Student: The target is coenzyme PQQ synthesis protein D (PqqD) from Nocardioides.

Its sequence: MRIVRRPVTDELLIDGELVVLIDDQVLVLSEVASTALHGLVTDVWTSSEDLTACLEASVGLPEEGESAVFALVSSLESAGLVDVDR

The starting antibody Fv, numbered sequentially along each chain: VH: EVKLVESGGGLVKLGGSLKLSCAASGFTRSNILMSWVRQTPEKRLELVAAIIAGGRYTYYPDTVKGLFTISRDNAKNTLYLQMSRLKSEDTALYYCTREPVPRLDGELPSYWGQGTSVTVSS VL: DIVLTQSTSSLSASLGDRVTITCRASQDISNKLSWYQQRPDGTVKLLIYYASNLDSGVPSRFSGSGSGTDYSLTITNLEQEDIATYFCQQFVKTLSFTFGGGTKLEIK

Predicted starting complex, target first:
């Protein structure tokens, strides 16, 4: 699976958590979701394998790391922060 | 254990100025969105200023725009409201609030202080 | 601006009753609605967020429902401590939220 970051109106890192502005809505990301989004580039596709490696190296992953990354990517997609090519 | 404590209210003459303070304590997460909400003598609640992300964005309704200024001192964990050219319509109970902000993980806490009273007299 | 209308400004009920307080928005707010309780001493507490989610520590006799433009707060088994004014709040735009006019609940 491949992931690409969508543009946001603004973002700011506060205490390890991204605060993103999408039009008139503010959303706060968890530390793990913030790290994932920082590892992605707008208009550049990243493999799920590369994202998983980035997260493992940065914050570590639980024993179910692959399913945790899948759930995280699904949450980011639902929030309009990424597009996913399955 | 979470507390917001307002101070600085009182009696002020028409055209006068007043600065309100709100001390925040007991929070385990950053106060992303804070605001001042006033309750008029008619008991209506009105947002008068909001501040997000340490001052990156502020909002004022047209009724107070250019007259009120919200600010914060993160080192002191304190929110301020500077009020200028006060009118009788500004007489109210002023609440400091930590407003709910949507989170990807779904939590949305809100906290209000007890309020500080402002009376504008002729 | 999004206008919230609470058509009932004052409501009287008996202990143990079920009461419903309504809030209508001037446009679809997609469940971005909270309910607040203001007690007679002026203390304000969040009850419900996203139309139906109870805030931590709120008794289960409080519930919220609705969608689109029409929302309600229901209190079952009414207790003396429920004497308060209830406000709805919309947060469609995070920085520019507004409140309903409030519904004052009194016990007969």
């Amino acid at each position: 699976m491949r992931i690409v970051r969508r543009p946001v109106t603004d973002e700011l890192l506060i205490d390890g958590e991204l605060v993103v502005l999408i039009d008139d809505q503010v959303l706060v990301l968890s530390e793990v979701a913030s790290t994932a989004l920082h590892g992605l580039v707008t208009d550049v596709w990243t493999s799920s394998e590369d994202l998983t490696a980035c997260l493992e190296a940065s914050v570590g992953l639980p024993e179910e790391g692959e399913s945790a990354v899948f759930a995280l990517v699904s949450s980011l997609e639902s929030a309009g922060l990424v597009d996913v090519d399955r | 254990e979470v507390k917001l404590v307002e101070s600085g209210g009182g009696l002020v003459k028409l055209g006068g100025s007043l600065k309100l303070s709100c001390a925040a304590s007991g929070f385990t997460r950053s106060n992303i969105l804070m605001s001042w909400v006033r309750q008029t003598p008619e008991k209506r609640l009105e947002l008068v200023a909001a501040i997000i992300a340490g001052g990156r964005y502020t909002y004022y309704p047209d009724t107070v725009k250019g007259l009120f200024t919200i600010s914060r001192d993160n080192a002191k964990n304190t929110l301020y409201l500077q009020m200028s050219r006060l009118k009788s319509e500004d007489t109210a109970l002023y609440y400091c609030t930590r407003e709910p902000v949507p989170r990807l993980d779904g939590e949305l806490p809100s906290y209000w202080g007890q309020g500080t009273s402002v009376t504008v007299s002729s | 601006d999004i206008v919230l209308t609470q058509s009932t400004s004052s409501l009287s009920a008996s202990l143990g009753d079920r009461v419903t307080i309504t809030c209508r928005a001037s446009q679809d707010i997609s469940n971005k609605l909270s309910w607040y309780q203001q007690r007679p001493d002026g203390t304000v507490k969040l009850l419900i967020y996203y139309a139906s989610n109870l805030d931590s520590g709120v008794p289960s006799r409080f519930s919220g429902s609705g969608s689109g433009t029409d929302y309600s707060l229901t209190i079952t088994n009414l207790e003396q401590e429920d004497i308060a004014t209830y406000f709805c709040q919309q947060f469609v735009k995070t920085l520019s939220f507004t409140f309903g006019g409030g519904t004052k609940l009194e016990i007969k």

Tutor: Every structure and outcome here is a computational prediction, judged at the binding interface, and none is measured.

Student: What does heavy Tyr57Gly + light Lys32Arg do?

Tutor: It is expected to reduce affinity. Heavy Tyr57, in CDR-H2, hydrogen-bonds to target Asp10 and lies against target Leu21, while glycine does neither. In CDR-L1, arginine only grazes target Gln25, where lysine rests. Either loss could matter.

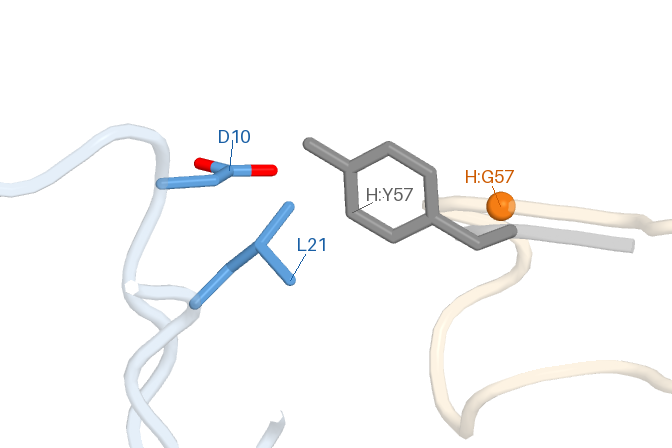
Heavy Tyr57Gly beside target Asp10 and Leu21, with the old side chain gray, the new residue orange and the target blue. These views use one predicted model apiece and draw its polar contacts as dashes; the text goes by what most predictions agree on, which may be fewer bonds.

Student: And heavy Tyr57Phe + light Thr94Asn?

Tutor: This variant is predicted to bind more weakly. Phenylalanine keeps the ring's packing but lacks the hydroxyl that bonds to target Asp10. In CDR-L3, light Asn94 loses a backbone hydrogen bond with target Asp24.

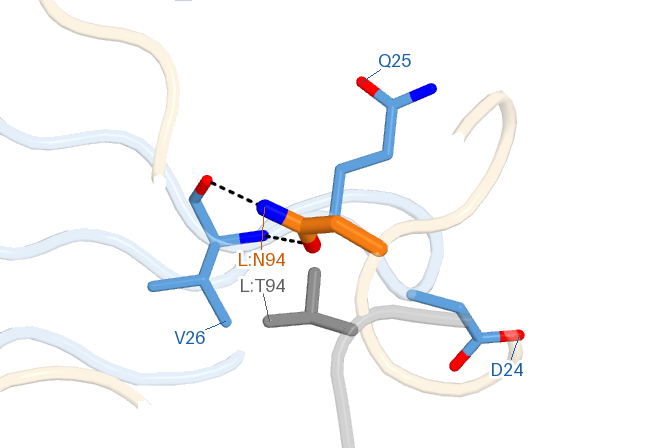
Light Thr94Asn beside target Asp24, Gln25 and Val26.

Student: What about heavy Ser30Gly + heavy Pro102Ser?

Tutor: It is inferior by the score. Glycine removes a CDR-H1 hydrogen bond to target Asp15, and neighboring heavy Arg29 loses its salt bridge to target Glu17. Heavy Ser102, in CDR-H3, preserves the backbone bond with target Val28.

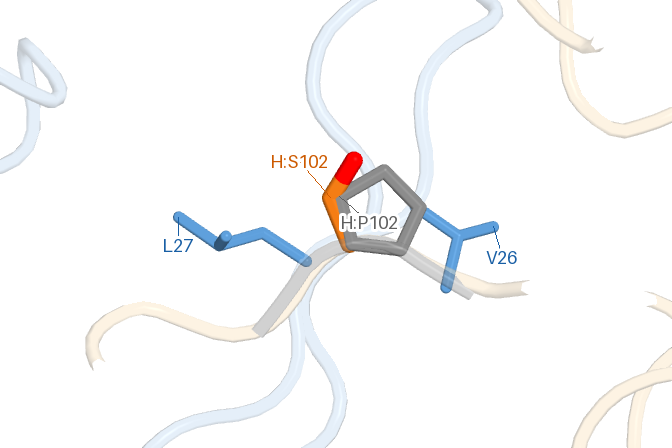
Heavy Pro102Ser near target Val26 and Leu27.

Student: How does heavy Arg29Asn + heavy Ser30Asn + heavy Arg103Tyr fare?

Tutor: Predicted affinity falls. Both arginines form salt bridges with target Glu17. Heavy Tyr103 offers it a hydrogen bond and packing, which may not make up for losing both charges.

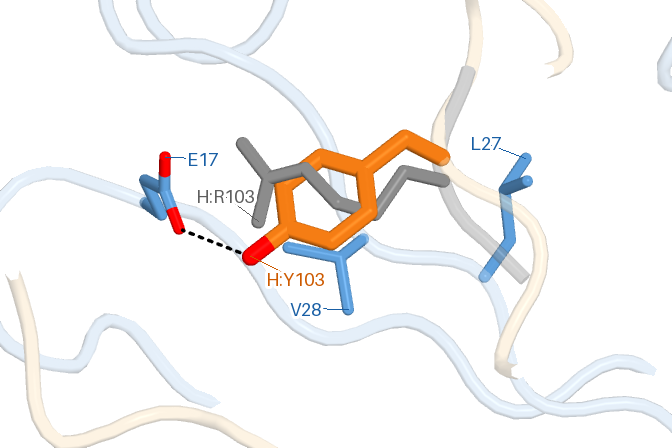
Heavy Arg103Tyr with target Glu17, Leu27 and Val28.

Student: And heavy Arg103Pro + light Val92Tyr?

Tutor: Weaker binding is predicted. Proline gives up the salt bridge to target Glu17 and most contact with target Val28, while light Tyr92 loses valine's backbone hydrogen bond to target Gln25.

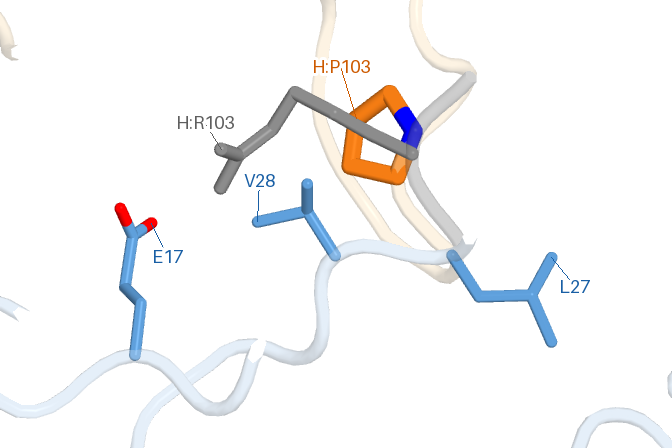
Heavy Arg103Pro with target Glu17, Leu27 and Val28.

Student: What happens with heavy Arg56His + heavy Arg103Ser?

Tutor: The score is about level, so the starting sequence remains the working design. Salt bridges to target Asp10 and Glu17 disappear, but heavy His56 meets target Leu12, and heavy Ser30 gains hydrogen bonds to target Ile14 and Glu17. These may compensate, so neither arginine looks indispensable.

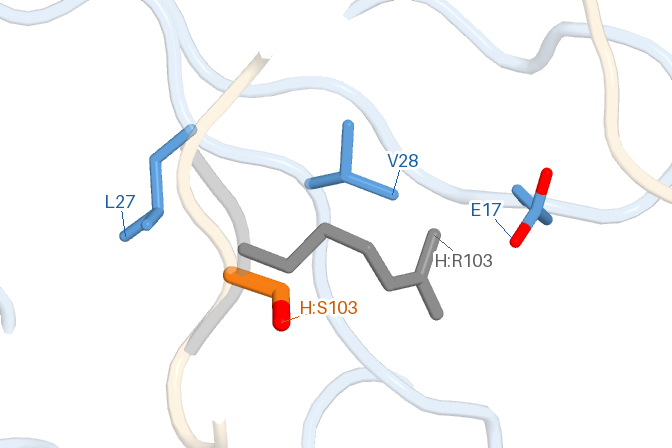
Heavy Arg103Ser with target Glu17, Leu27 and Val28.

Student: What about heavy Val101Leu + heavy Leu104Thr?

Tutor: This pair is expected to enhance affinity and becomes the working design. Heavy Leu101 covers target Val26 and Val28, as valine does. Heavy Thr104 keeps the backbone bond with target Val28, trades contact with target Ser75 and Leu76 for Ala33, and hydrogen-bonds to target Ser30. A small polar side chain plausibly suits that loop, though neither substitution is tested alone.

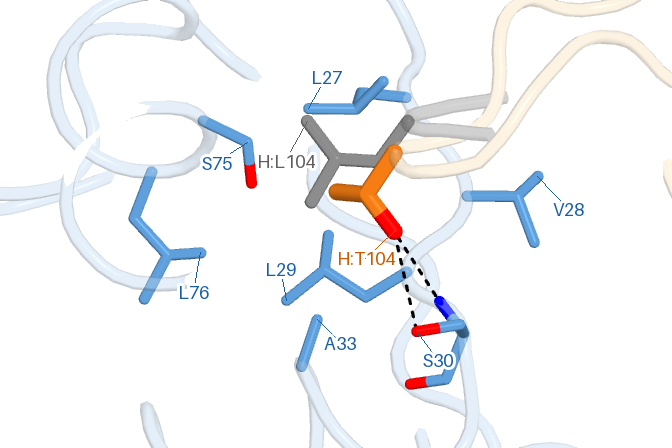
Heavy Leu104Thr among target Val28, Leu29, Ser30, Ala33, Ser75 and Leu76.

Student: And heavy Pro102Met + heavy Thr104Trp?

Tutor: It is predicted to bind far more weakly. Methionine keeps proline's contacts. Tryptophan reaches target Leu72, Ser75 and Leu76 but forfeits the hydrogen bonds to target Ser30, suggesting that extra bulk is a poor exchange for them.

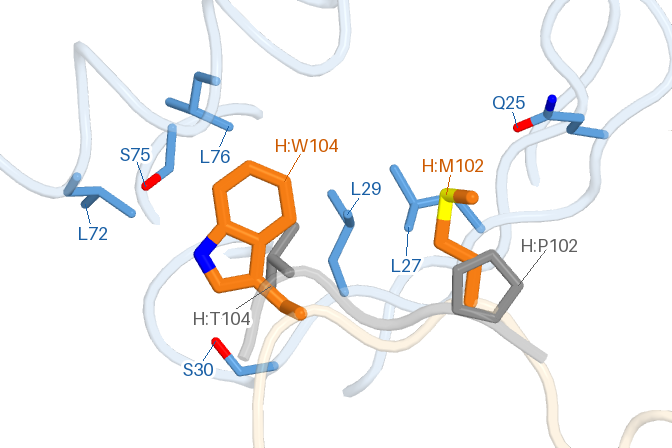
Heavy Pro102Met + heavy Thr104Trp near target Leu27, Ser30, Leu72, Ser75 and Leu76.

Student: How about heavy Thr104Ser + light Tyr50Arg?

Tutor: By the score, it is far inferior. Serine still bonds to target Ser30 but, lacking threonine's methyl group, loses target Ala33. In CDR-L2, arginine drops tyrosine's faint contact with target Gln25. These small changes hardly explain so large a fall.

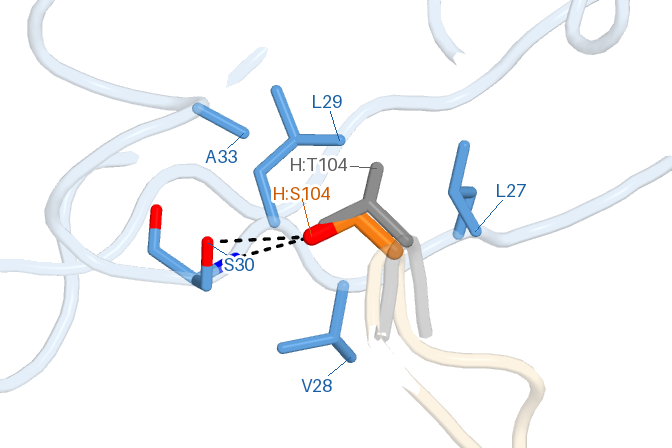
Heavy Thr104Ser beside target Leu29, Ser30 and Ala33.

Student: What does heavy Arg103Ile + light Lys93Gln + light Thr94Asn do?

Tutor: It is expected to reduce affinity greatly. The original residues engage target Glu17, Asp24, Val26 and Val28, but the variant cannot be placed reliably on the target, so its contacts are unknown.

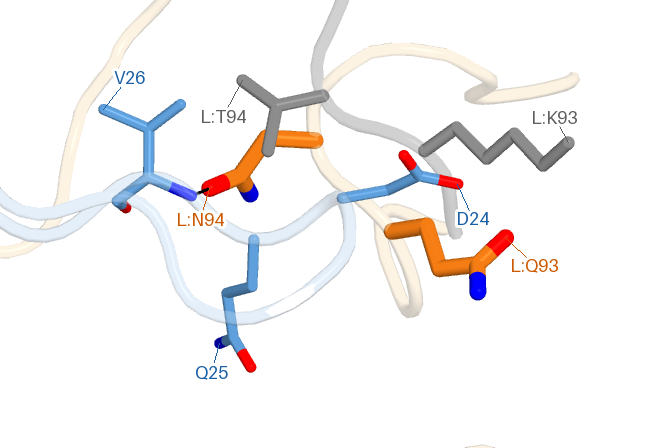
Light Lys93Gln + light Thr94Asn with target Asp24, Gln25 and Val26.

Student: And heavy Ile32Val + heavy Leu101Phe?

Tutor: The prediction is weaker binding. The shorter heavy Val32 no longer reaches target Val19 and Val28, and heavy Phe101 loses target Val26. This hydrophobic patch seems sensitive to side-chain shape.

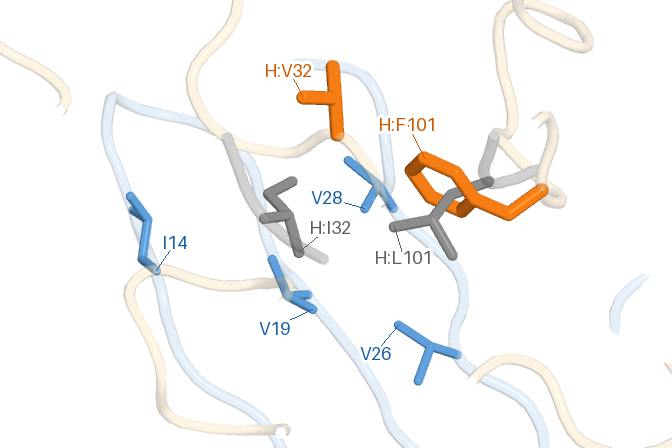
Heavy Ile32Val + heavy Leu101Phe near target Ile14, Val19, Val26 and Val28.

Student: What about heavy Ile52Leu + heavy Pro102Lys?

Tutor: It is predicted to bind more tightly, and both substitutions join the working design. Heavy Ile52 only brushes target Leu12 and Val26, whereas leucine settles against both and against target Leu21. Lysine retains proline's contacts. Better hydrophobic fit is a plausible cause, but the two effects are not separated.

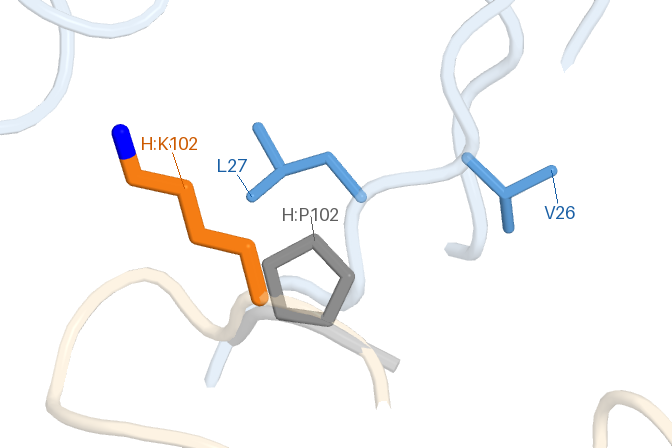
Heavy Pro102Lys near target Val26 and Leu27.

Student: How does heavy Arg56Trp + light Ser30Asn fare?

Tutor: Expected affinity is essentially unchanged, so neither is kept. Tryptophan replaces the salt bridge to target Asp10 with a hydrogen bond and spreads over target Glu11, Leu12 and Val19. Heavy Leu52 loses target Leu12 and Leu21, perhaps offsetting that. Light position 30 has no lasting contact either way.

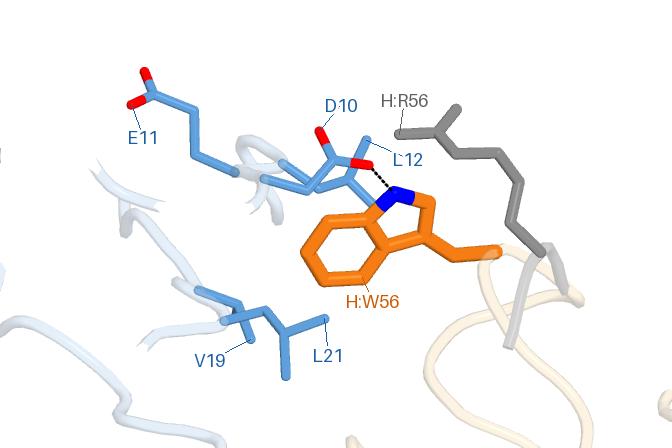
Heavy Arg56Trp with target Asp10, Glu11, Leu12 and Val19.

Student: And heavy Tyr57Glu + light Tyr50His + light Phe91Ile?

Tutor: That is inferior by the score. Glutamate puts a negative charge beside target Asp10, probably turning a hydrogen bond into repulsion. Histidine loses the bond that light Tyr50 now makes to target Gln25, while light Ile91 keeps its backbone bond there.

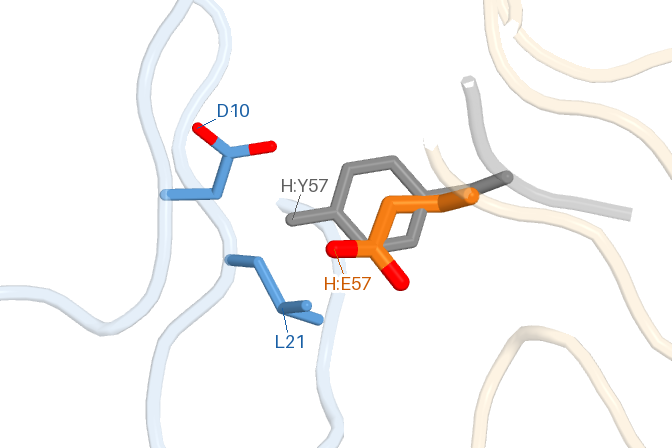
Heavy Tyr57Glu beside target Asp10 and Leu21.

Student: What happens with heavy Ser30Asp + heavy Arg56Trp + heavy Pro100Leu?

Tutor: It is superior by the score, and all three enter the working design. Tryptophan again bonds to target Asp10 and covers its neighbors. Heavy Asp30 loses serine's bonds to target Asp15, and heavy position 100 has no stable contact before or after. Since the earlier variant with heavy Trp56 is level, the contacts leave this gain unexplained.

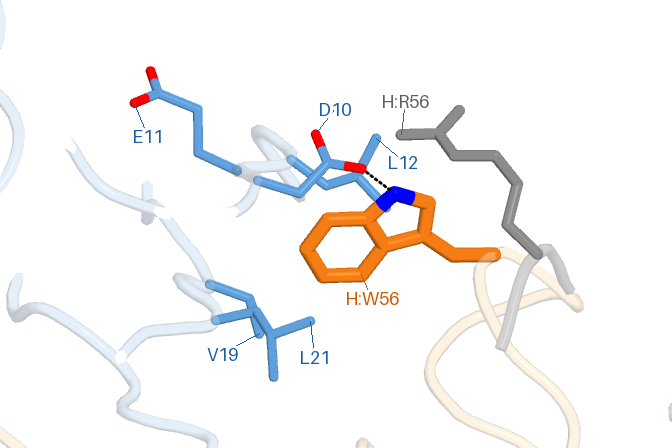
Heavy Arg56Trp among target Asp10, Glu11, Leu12, Val19 and Leu21.

Student: How about heavy Trp56Phe + light Val92Asp?

Tutor: Much weaker binding is predicted. Phenylalanine loses tryptophan's hydrogen bond and broad packing, only skimming target Asp10. Light Asp92 keeps the backbone bond to target Gln25, though its charge may be unwelcome near target Asp24.

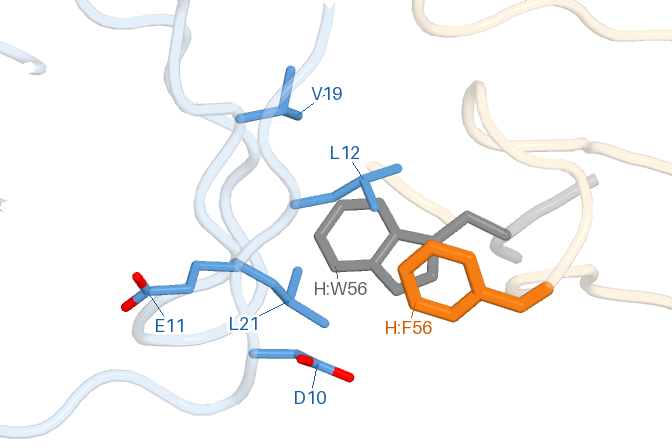
Heavy Trp56Phe with target Asp10, Glu11, Leu12 and Val19.

Student: And heavy Thr104Ala + light Phe91Tyr + light Thr94Trp?

Tutor: Expected affinity drops sharply. No trustworthy bound arrangement emerges, so the new contacts cannot be read. Replacing the threonines that bond to target Ser30 and to target Asp24 through Val26 may contribute.

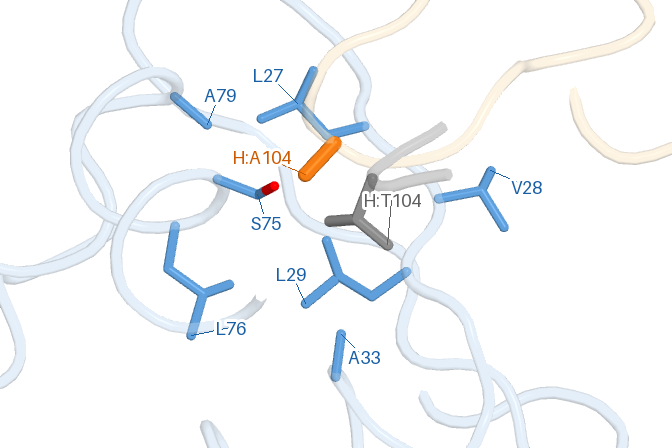
Heavy Thr104Ala near target Val28, Leu29 and Ala33.

Student: Which design is best overall?

Tutor: The working design carrying Ser30Asp + Ile52Leu + Arg56Trp + Pro100Leu + Val101Leu + Pro102Lys + Leu104Thr, all in the heavy chain. It is predicted to bind far more tightly than the start, with a confidently modelled interface.

Its sequence: VH: EVKLVESGGGLVKLGGSLKLSCAASGFTRDNILMSWVRQTPEKRLELVAAILAGGWYTYYPDTVKGLFTISRDNAKNTLYLQMSRLKSEDTALYYCTRELLKRTDGELPSYWGQGTSVTVSS VL: DIVLTQSTSSLSASLGDRVTITCRASQDISNKLSWYQQRPDGTVKLLIYYASNLDSGVPSRFSGSGSGTDYSLTITNLEQEDIATYFCQQFVKTLSFTFGGGTKLEIK

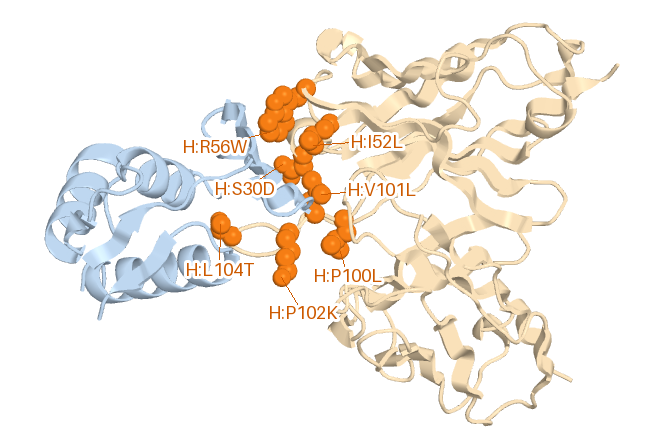
The whole final complex, with the target pale blue, the binder pale orange and side chains that differ from the start as orange spheres.

Student: What does this target want from a binder?

Tutor: The predictions favor backbone hydrogen bonds from heavy positions 102 and 104 to target Val28, with aliphatic side chains nearby: heavy Ile32 on target Val19, and heavy Leu52 and Leu101 on target Val26.

Around that core, they favor side chains that both pack and hydrogen-bond: heavy Trp56 and Tyr57 at target Asp10, heavy Thr104 at target Ser30, and light Thr94 along target Asp24 through Val26. Light Tyr50 and the backbone of light Phe91 and Val92 hold target Gln25. Heavy Arg103 pairs with target Glu17, although one variant does without it at no net cost.

They disfavor an acid at heavy 57 or light 92, phenylalanine at heavy 56, 57 or 101, and replacing heavy Thr104 or light Thr94. Every variant combines substitutions, so each of these single-position preferences is an inference.